Engineer: A tyrosine on a target loop lies against both a helix and a strand of our 64-residue minibinder. The target is a DUF5011 domain-containing protein from Bacillota, possibly just one domain of it.

Target sequence: MKKFILLLALSLWLTGCSSSVELQKHTFTYELGADVYGNPKLYIKNADKYNTDKMEVVPQSKGIYKEKNRFVNKGKDYLVCGTYDFTLVDGSTKIPFKIKIKDTQAPLVNNSPTEITCTVGQEPDYQTAFDASDLSGVNYESDVDTSTTGTKSTTVRIYDRFGNSVEKKVNIVVQ

Starting binder: MADPELEVIDRKGELVKRIKLRNKTEDQLEQLLVKYAQKYPGYMVRLTNRNTGRVRIIRLIFDD

Co-folded model of the target and the binder:
């Protein structure tokens, strides 16, 4: 009789009294260069309903280091592009998930001149003019004709190796 | 004496919100970053501290 009562009480505890934490999804994608924080509230569903102080986000893939509550690769201030295995730990509960790093952003353009001067027969020095930066590299493309003198309006495509691009209108003064 | 500044930037690169933050600990600043990243899914949330040069960014993107 006492064993039966204990089993009923335990069954009630297991079936209705405990809220399990759930992830919002099983893969989270970050932009390359963004901080990847180990804060559980980023990953769990209805995060405001939980006390996350005893939860932990644990990397499972090799080459991940935790610095200032964020994850990086050795010798870098970010995670490189790829897919990484993680576990959300809440006591004895361990929930696997993935973090993916992708580059979807066009190069950051630090300067937007209205005109660039170049010598006839030369390509404009777009890197000096625009001072663009991207962790995936920066390339410039235009179809401006510099074989003759004059002021020529063009659109410069500024892009990285993944094809993320931004366009800038500029006048080329060919002298 | 520039206060840390939190910015919310949409998927097209447009500034949605800018907030100056005063008298916040590092933990409070992280909690605010996380709060705004949850409120604006898929947006970039950037915290800039001009006194230290420190920039913190959460950019969660959605794929299929």
């Amino acid at each position: 009789m006492k064993k039966f009562i204990l089993l009923l009480a335990l069954s009630l505890w297991l079936t209705g009294c405990s809220s399990s934490v759930e992830l919002q999804k099983h893969t989270f994608t970050y932009e390359l260069g963004a901080d990847v924080y180990g804060n559980p509230k980023l990953y769990i569903k209805n995060a405001d309903k939980y006390n996350t102080d005893k939860m932990e986000v644990v990397p499972q893939s090799k080459g991940i280091y935790k610095e200032k509550n964020r994850f990086v690769n050795k010798g870098k201030d970010y995670l490189v592009c790829g897919t990484y295995d993680f576990t959300l730990v809440d006591g004895s509960t361990k929930i696997p998930f993935k973090i993916k790093i992708k580059d979807t952003q066009a190069p950051l353009v630090n300067n937007s001149p209205t005109e660039i001067t170049c010598t006839v027969g030369q390509e404009p020095d777009y890197q000096t003019a625009f001072d663009a930066s991207d962790l995936s590299g920066v390339n410039y493309e235009s179809d401006v004709d510099t074989s003759t003198t004059g002021t020529k309006s063009t659109t410069v495509r500024i892009y990285d190796r993944f094809g993320n691009s931004v366009e800038k209108k500029v006048n080329i003064v060919v002298q | 004496m520039a206060d840390p500044e939190l910015e919310v930037i949409d998927r097209k690169g447009e500034l949605v919100k800018r907030i100056k933050l005063r008298n916040k600990t590092e933990d409070q600043l992280e909690q605010l970053l996380v709060k705004y990243a949850q409120k604006y899914p898929g947006y970039m949330v950037r915290l800039t501290n001009r006194n230290t040069g420190r920039v913190r960014i959460i950019r969660l993107i959605f794929d299929d």

Analyst: That tyrosine is Y37. The binder's first helix meets target Y37, N39, K41, L42 and N69, while its fourth strand and following loop form backbone hydrogen bonds with target D35, E31 and T29. Every structure and outcome here is computed, and none has been checked by experiment.

Engineer: With the start as the reference, would V34->A/R54->A leave binding unaffected?

Analyst: No, predicted binding drops sharply. Helix residue V34 rests against target N39 and L42, while strand residue R54 sits near the like-charged target K68. The mutant has no reliable placement. Alanine may leave a gap at 34, but neither change is isolated.

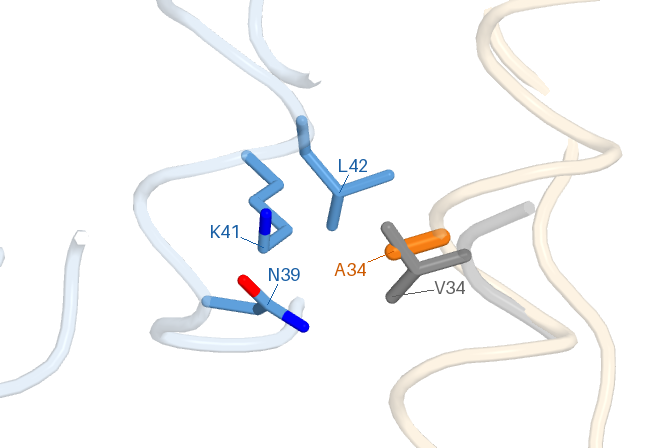
V34->A beside target N39, K41 and L42, with the old side chain gray, the new one orange and target residues blue. In every panel, a dashed line is a polar contact in that particular model; the discussion ignores those that don't recur across predictions.

Engineer: Does R56->Q/I58->F improve recognition?

Analyst: No, predicted recognition is far worse. On the strand, R56 grazes target D35 and Y37, and I58 nestles against target Y37 and L42. Lost charge or added bulk could be responsible, but the mutant's position is too uncertain to tell.

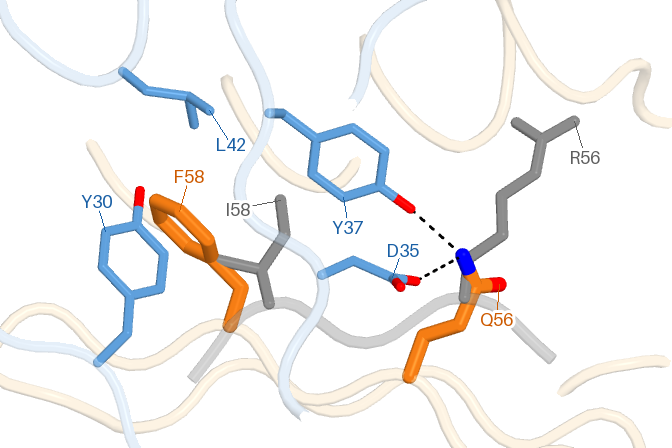
R56->Q/I58->F with target Y30, D35, Y37 and L42.

Engineer: Good or bad for binding: R56->K?

Analyst: Very bad, in the model, and no dependable complex emerges. The arginine's faint contacts don't explain that. Lysine keeps the charge, so arginine's reach or its broad hydrogen-bonding tip may matter.

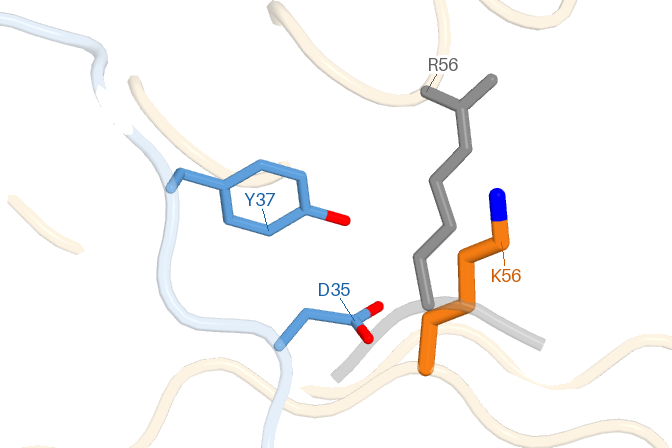
R56->K with target D35 and Y37.

Engineer: Imagine the reference with only R56->K/F62->Y. How does affinity compare?

Analyst: Predicted affinity is lower. Loop residue F62 leans on target K25, and tyrosine adds a hydroxyl to that ring. The loss is smaller than with lysine alone, but the arrangement remains uncertain, so contacts can't say why.

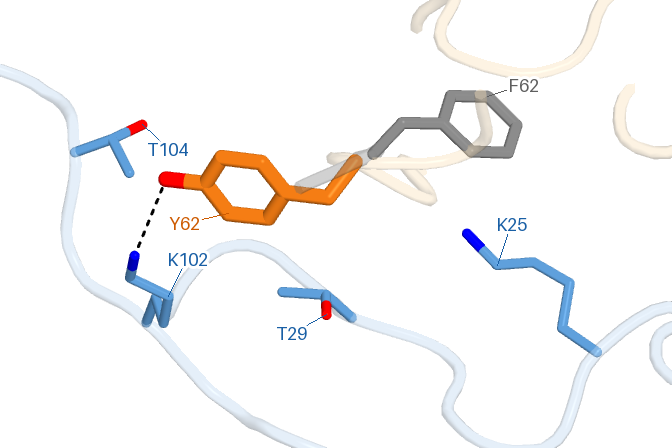
F62->Y with target K25, T29, K102 and T104.

Engineer: Is it true that V34->T leaves binding unaffected?

Analyst: No, computed binding falls steeply, with no trustworthy fit. Threonine has valine's shape but puts a hydroxyl where a methyl was. That suggests the spot beside target L42 needs a fully nonpolar side chain.

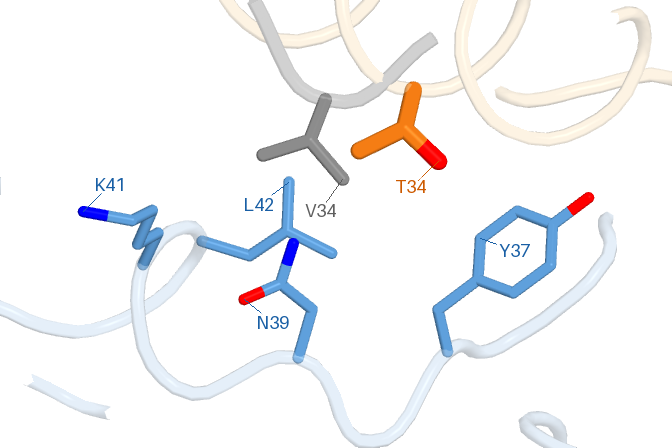
V34->T with target Y37, N39, K41 and L42.

Engineer: Does R56->W/F62->A improve recognition?

Analyst: No, predicted recognition worsens. The mutant gives up both the positive charge near target D35 and the ring against target K25. It cannot be placed reliably, and the blame can't be divided.

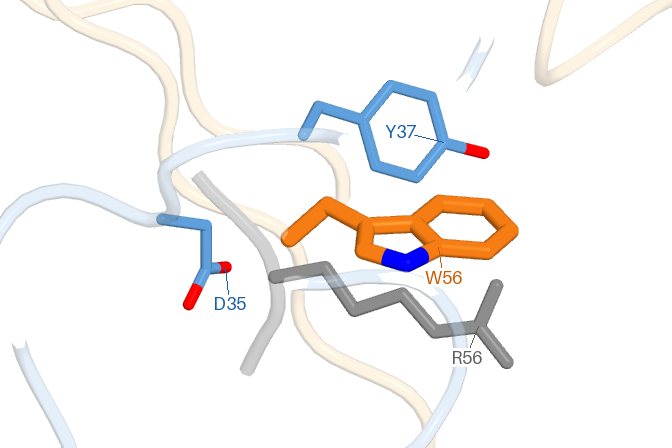
R56->W with target D35 and Y37.

Engineer: Good or bad: L60->I?

Analyst: Good, by prediction. In the binder's loop, leucine touches target Y30, whereas isoleucine also reaches target F28. Branching nearer the backbone seems to suit this aromatic patch. This mutant becomes the reference.

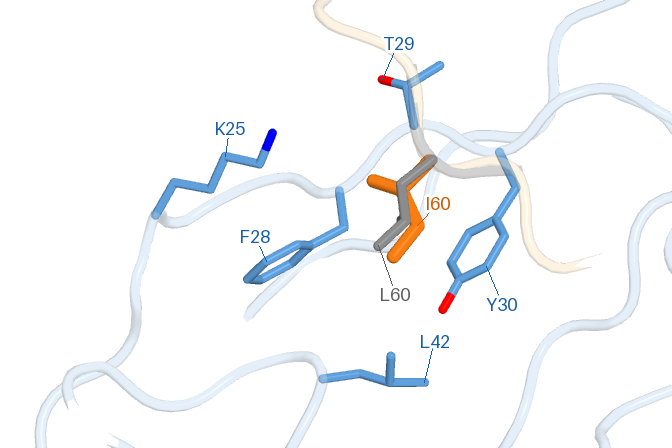
L60->I with target K25, F28, T29, Y30 and L42.

Engineer: Suppose the only further change is I57->F. How does affinity compare?

Analyst: Modelled affinity is higher. Isoleucine touches target A34, while the ring spreads over target E31, G33 and A34, probably helped by glycine's lack of a side chain. The backbone pairing with target D35 survives, though another hydrogen bond to it goes.

Binder R56 gains a salt bridge to target D35 and a hydrogen bond to target Y37. Binder R54 moves away from target K68, and binder I58 leaves target L42. We carry F57 forward.

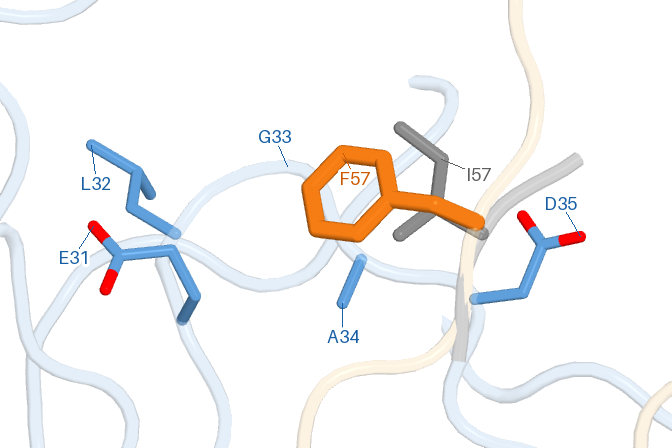
I57->F with target E31, L32, G33, A34 and D35.

Engineer: Would E30->H/F57->K leave binding unaffected?

Analyst: Yes, predicted binding is essentially unaffected. On the helix, histidine keeps glutamate's hydrogen bonds to target N39 and N69 and its contact with target Y37. Lysine loses the ring's hold on target E31 and G33, and binder R56 loses its bonds. Binder I58 regains target L42, which may partly compensate. The reference stays.

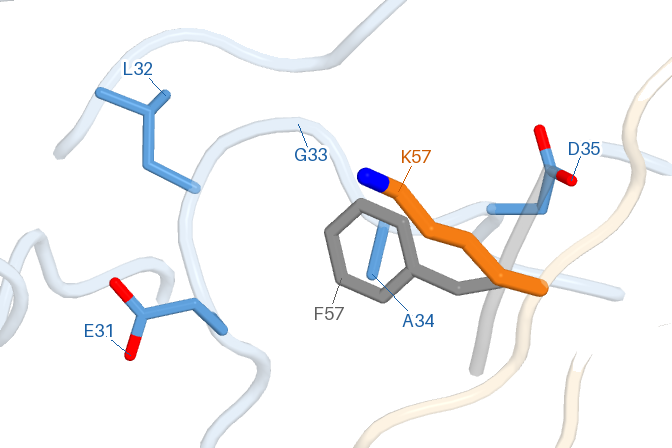
F57->K with target E31, L32, G33, A34 and D35.

Engineer: Does F57->I/D63->P improve recognition?

Analyst: No, computed recognition worsens. Isoleucine no longer covers target E31 and G33, and binder R56 again loses its bonds. In the loop, proline drops aspartate's hydrogen bond to target T29 and only brushes target K25. The reversal fits the earlier gain from phenylalanine, though proline may contribute.

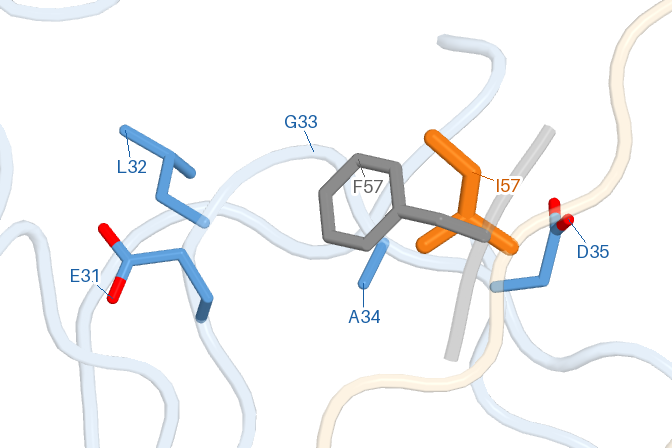
F57->I with target E31, L32, G33, A34 and D35.

Engineer: Good or bad: E30->M/R59->A?

Analyst: Very bad, as predicted, with no credible docking. Methionine cannot reproduce glutamate's hydrogen bonds to target N39 and N69, and alanine removes the loop side chain lying along target E31. Either loss could matter.

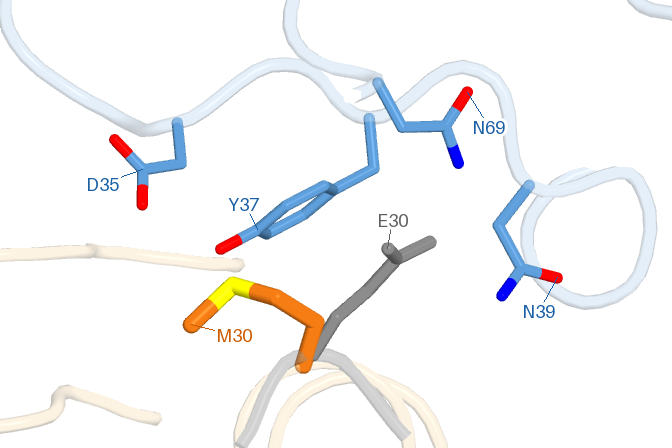
E30->M, laid onto the earlier design's pose, with target D35, Y37, N39 and N69.

Engineer: Picture the reference with just I58->V/I60->L. Where does affinity land?

Analyst: Lower, in the model. The shorter valine touches target Y30 instead of Y37, and leucine loses target F28, consistent with the earlier comparison at 60. Binder R54 gains salt bridges to target D35 and D77, apparently too little to compensate.

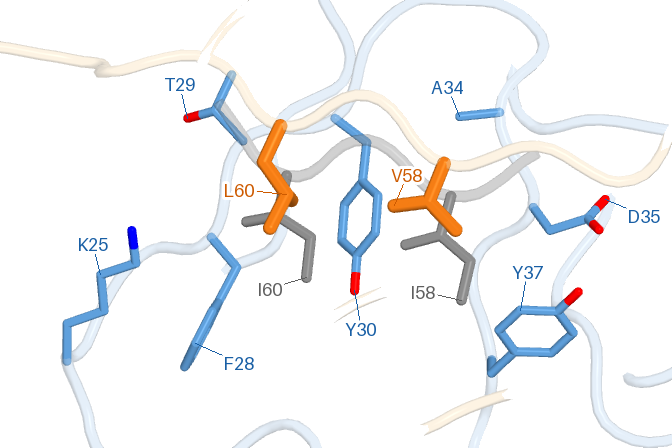
I58->V/I60->L with target K25, F28, T29, Y30, A34, D35 and Y37.

Engineer: Is binding unaffected by F57->W/I61->D?

Analyst: No, it is expected to drop. Tryptophan covers the same patch as phenylalanine and adds a hydrogen bond to the backbone of target G33, but binder R56 loses its bonds. In the loop, aspartate keeps the backbone pairing with target T29 but loses isoleucine's nonpolar contact there. Tryptophan itself may not be the problem.

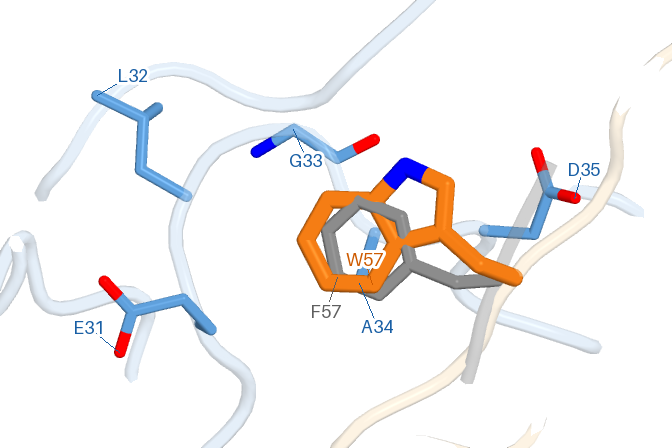
F57->W with target E31, L32, G33, A34 and D35.

Engineer: Does I61->F/F62->E improve recognition?

Analyst: Yes, predicted recognition improves. Isoleucine rests on target T29, whereas phenylalanine also reaches target Y30, E31, K102 and T104. Glutamate replaces a ring that by now only skims target K25, and both new residues hydrogen-bond to that lysine through their backbones. Binder R54 also forms a salt bridge with target D77. The broader contact at 61 is a plausible cause, though not isolated. Both changes enter the reference.

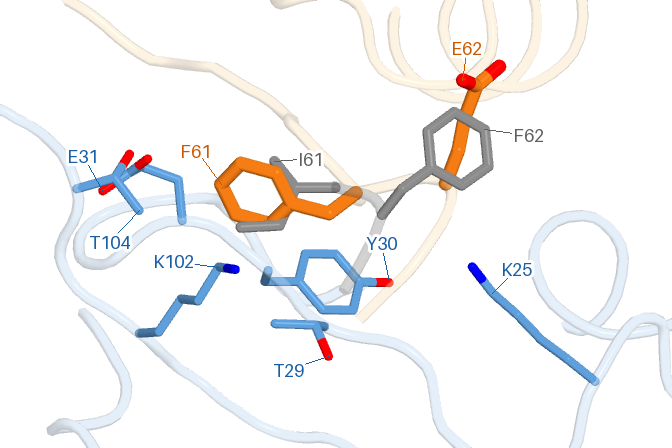
I61->F/F62->E with target K25, T29, Y30, E31, K102 and T104.

Engineer: Good or bad: R59->H?

Analyst: Neither, by prediction. Histidine loses arginine's salt bridge to target E31 but keeps the backbone pairing and side-chain contact, suggesting the bridge adds little. R59 stays.

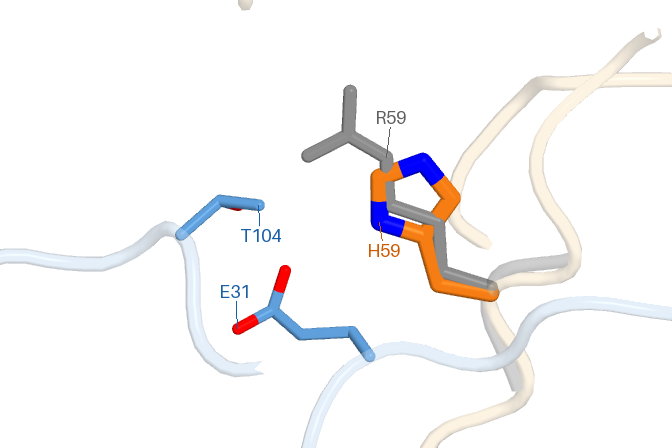
R59->H with target E31 and T104.

Engineer: Imagine only M44->Q differs from the reference. How does affinity compare?

Analyst: Predicted affinity is comparable. Both side chains, on the third strand, just graze target Q105, so polarity probably matters little at this edge. M44 stays.

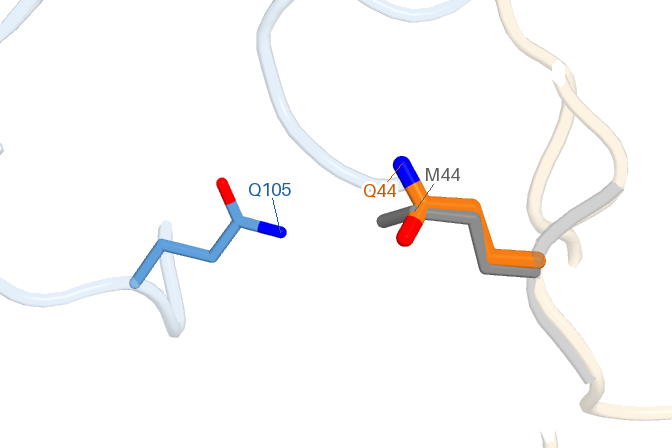
M44->Q with target Q105.

Engineer: Which design comes out best overall?

Analyst: The one carrying I57->F/L60->I/I61->F/F62->E. It is predicted to bind far better than the start, with a confidently modelled interface.

Final binder: MADPELEVIDRKGELVKRIKLRNKTEDQLEQLLVKYAQKYPGYMVRLTNRNTGRVRFIRIFEDD

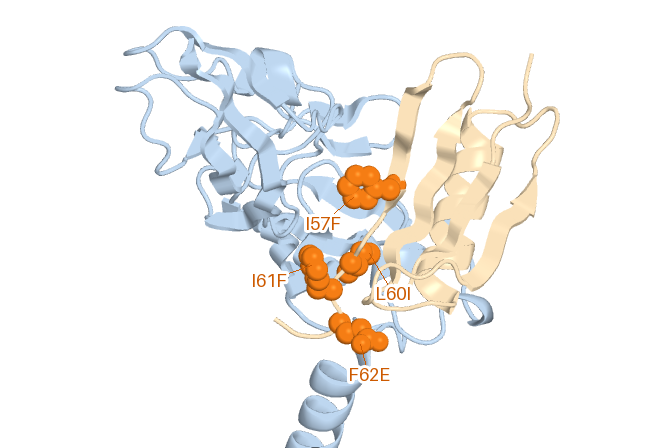
The final complex, with the target pale blue, the binder pale orange and side chains that differ from the start as orange spheres.

Engineer: What does this target want from a binder?

Analyst: The predictions favor backbone pairing with target T29, E31 and D35, supported by well-fitting nonpolar side chains. On the binder, that means phenylalanine at 57 over target G33 and A34, isoleucine at 60 against target F28 and Y30, and probably a ring at 61 toward target K102 and T104, accompanied by glutamate at 62.

They also favor valine at 34 beside target L42, arginine at 56 near target D35 and Y37, and, less certainly, isoleucine at 58 and a hydrogen-bonding residue at 30. Position 44 tolerates glutamine and 59 tolerates histidine. The clearest things to avoid are threonine at 34 and lysine at 56. Aspartate at 61 and proline at 63 are suspect, though each appears only alongside another change.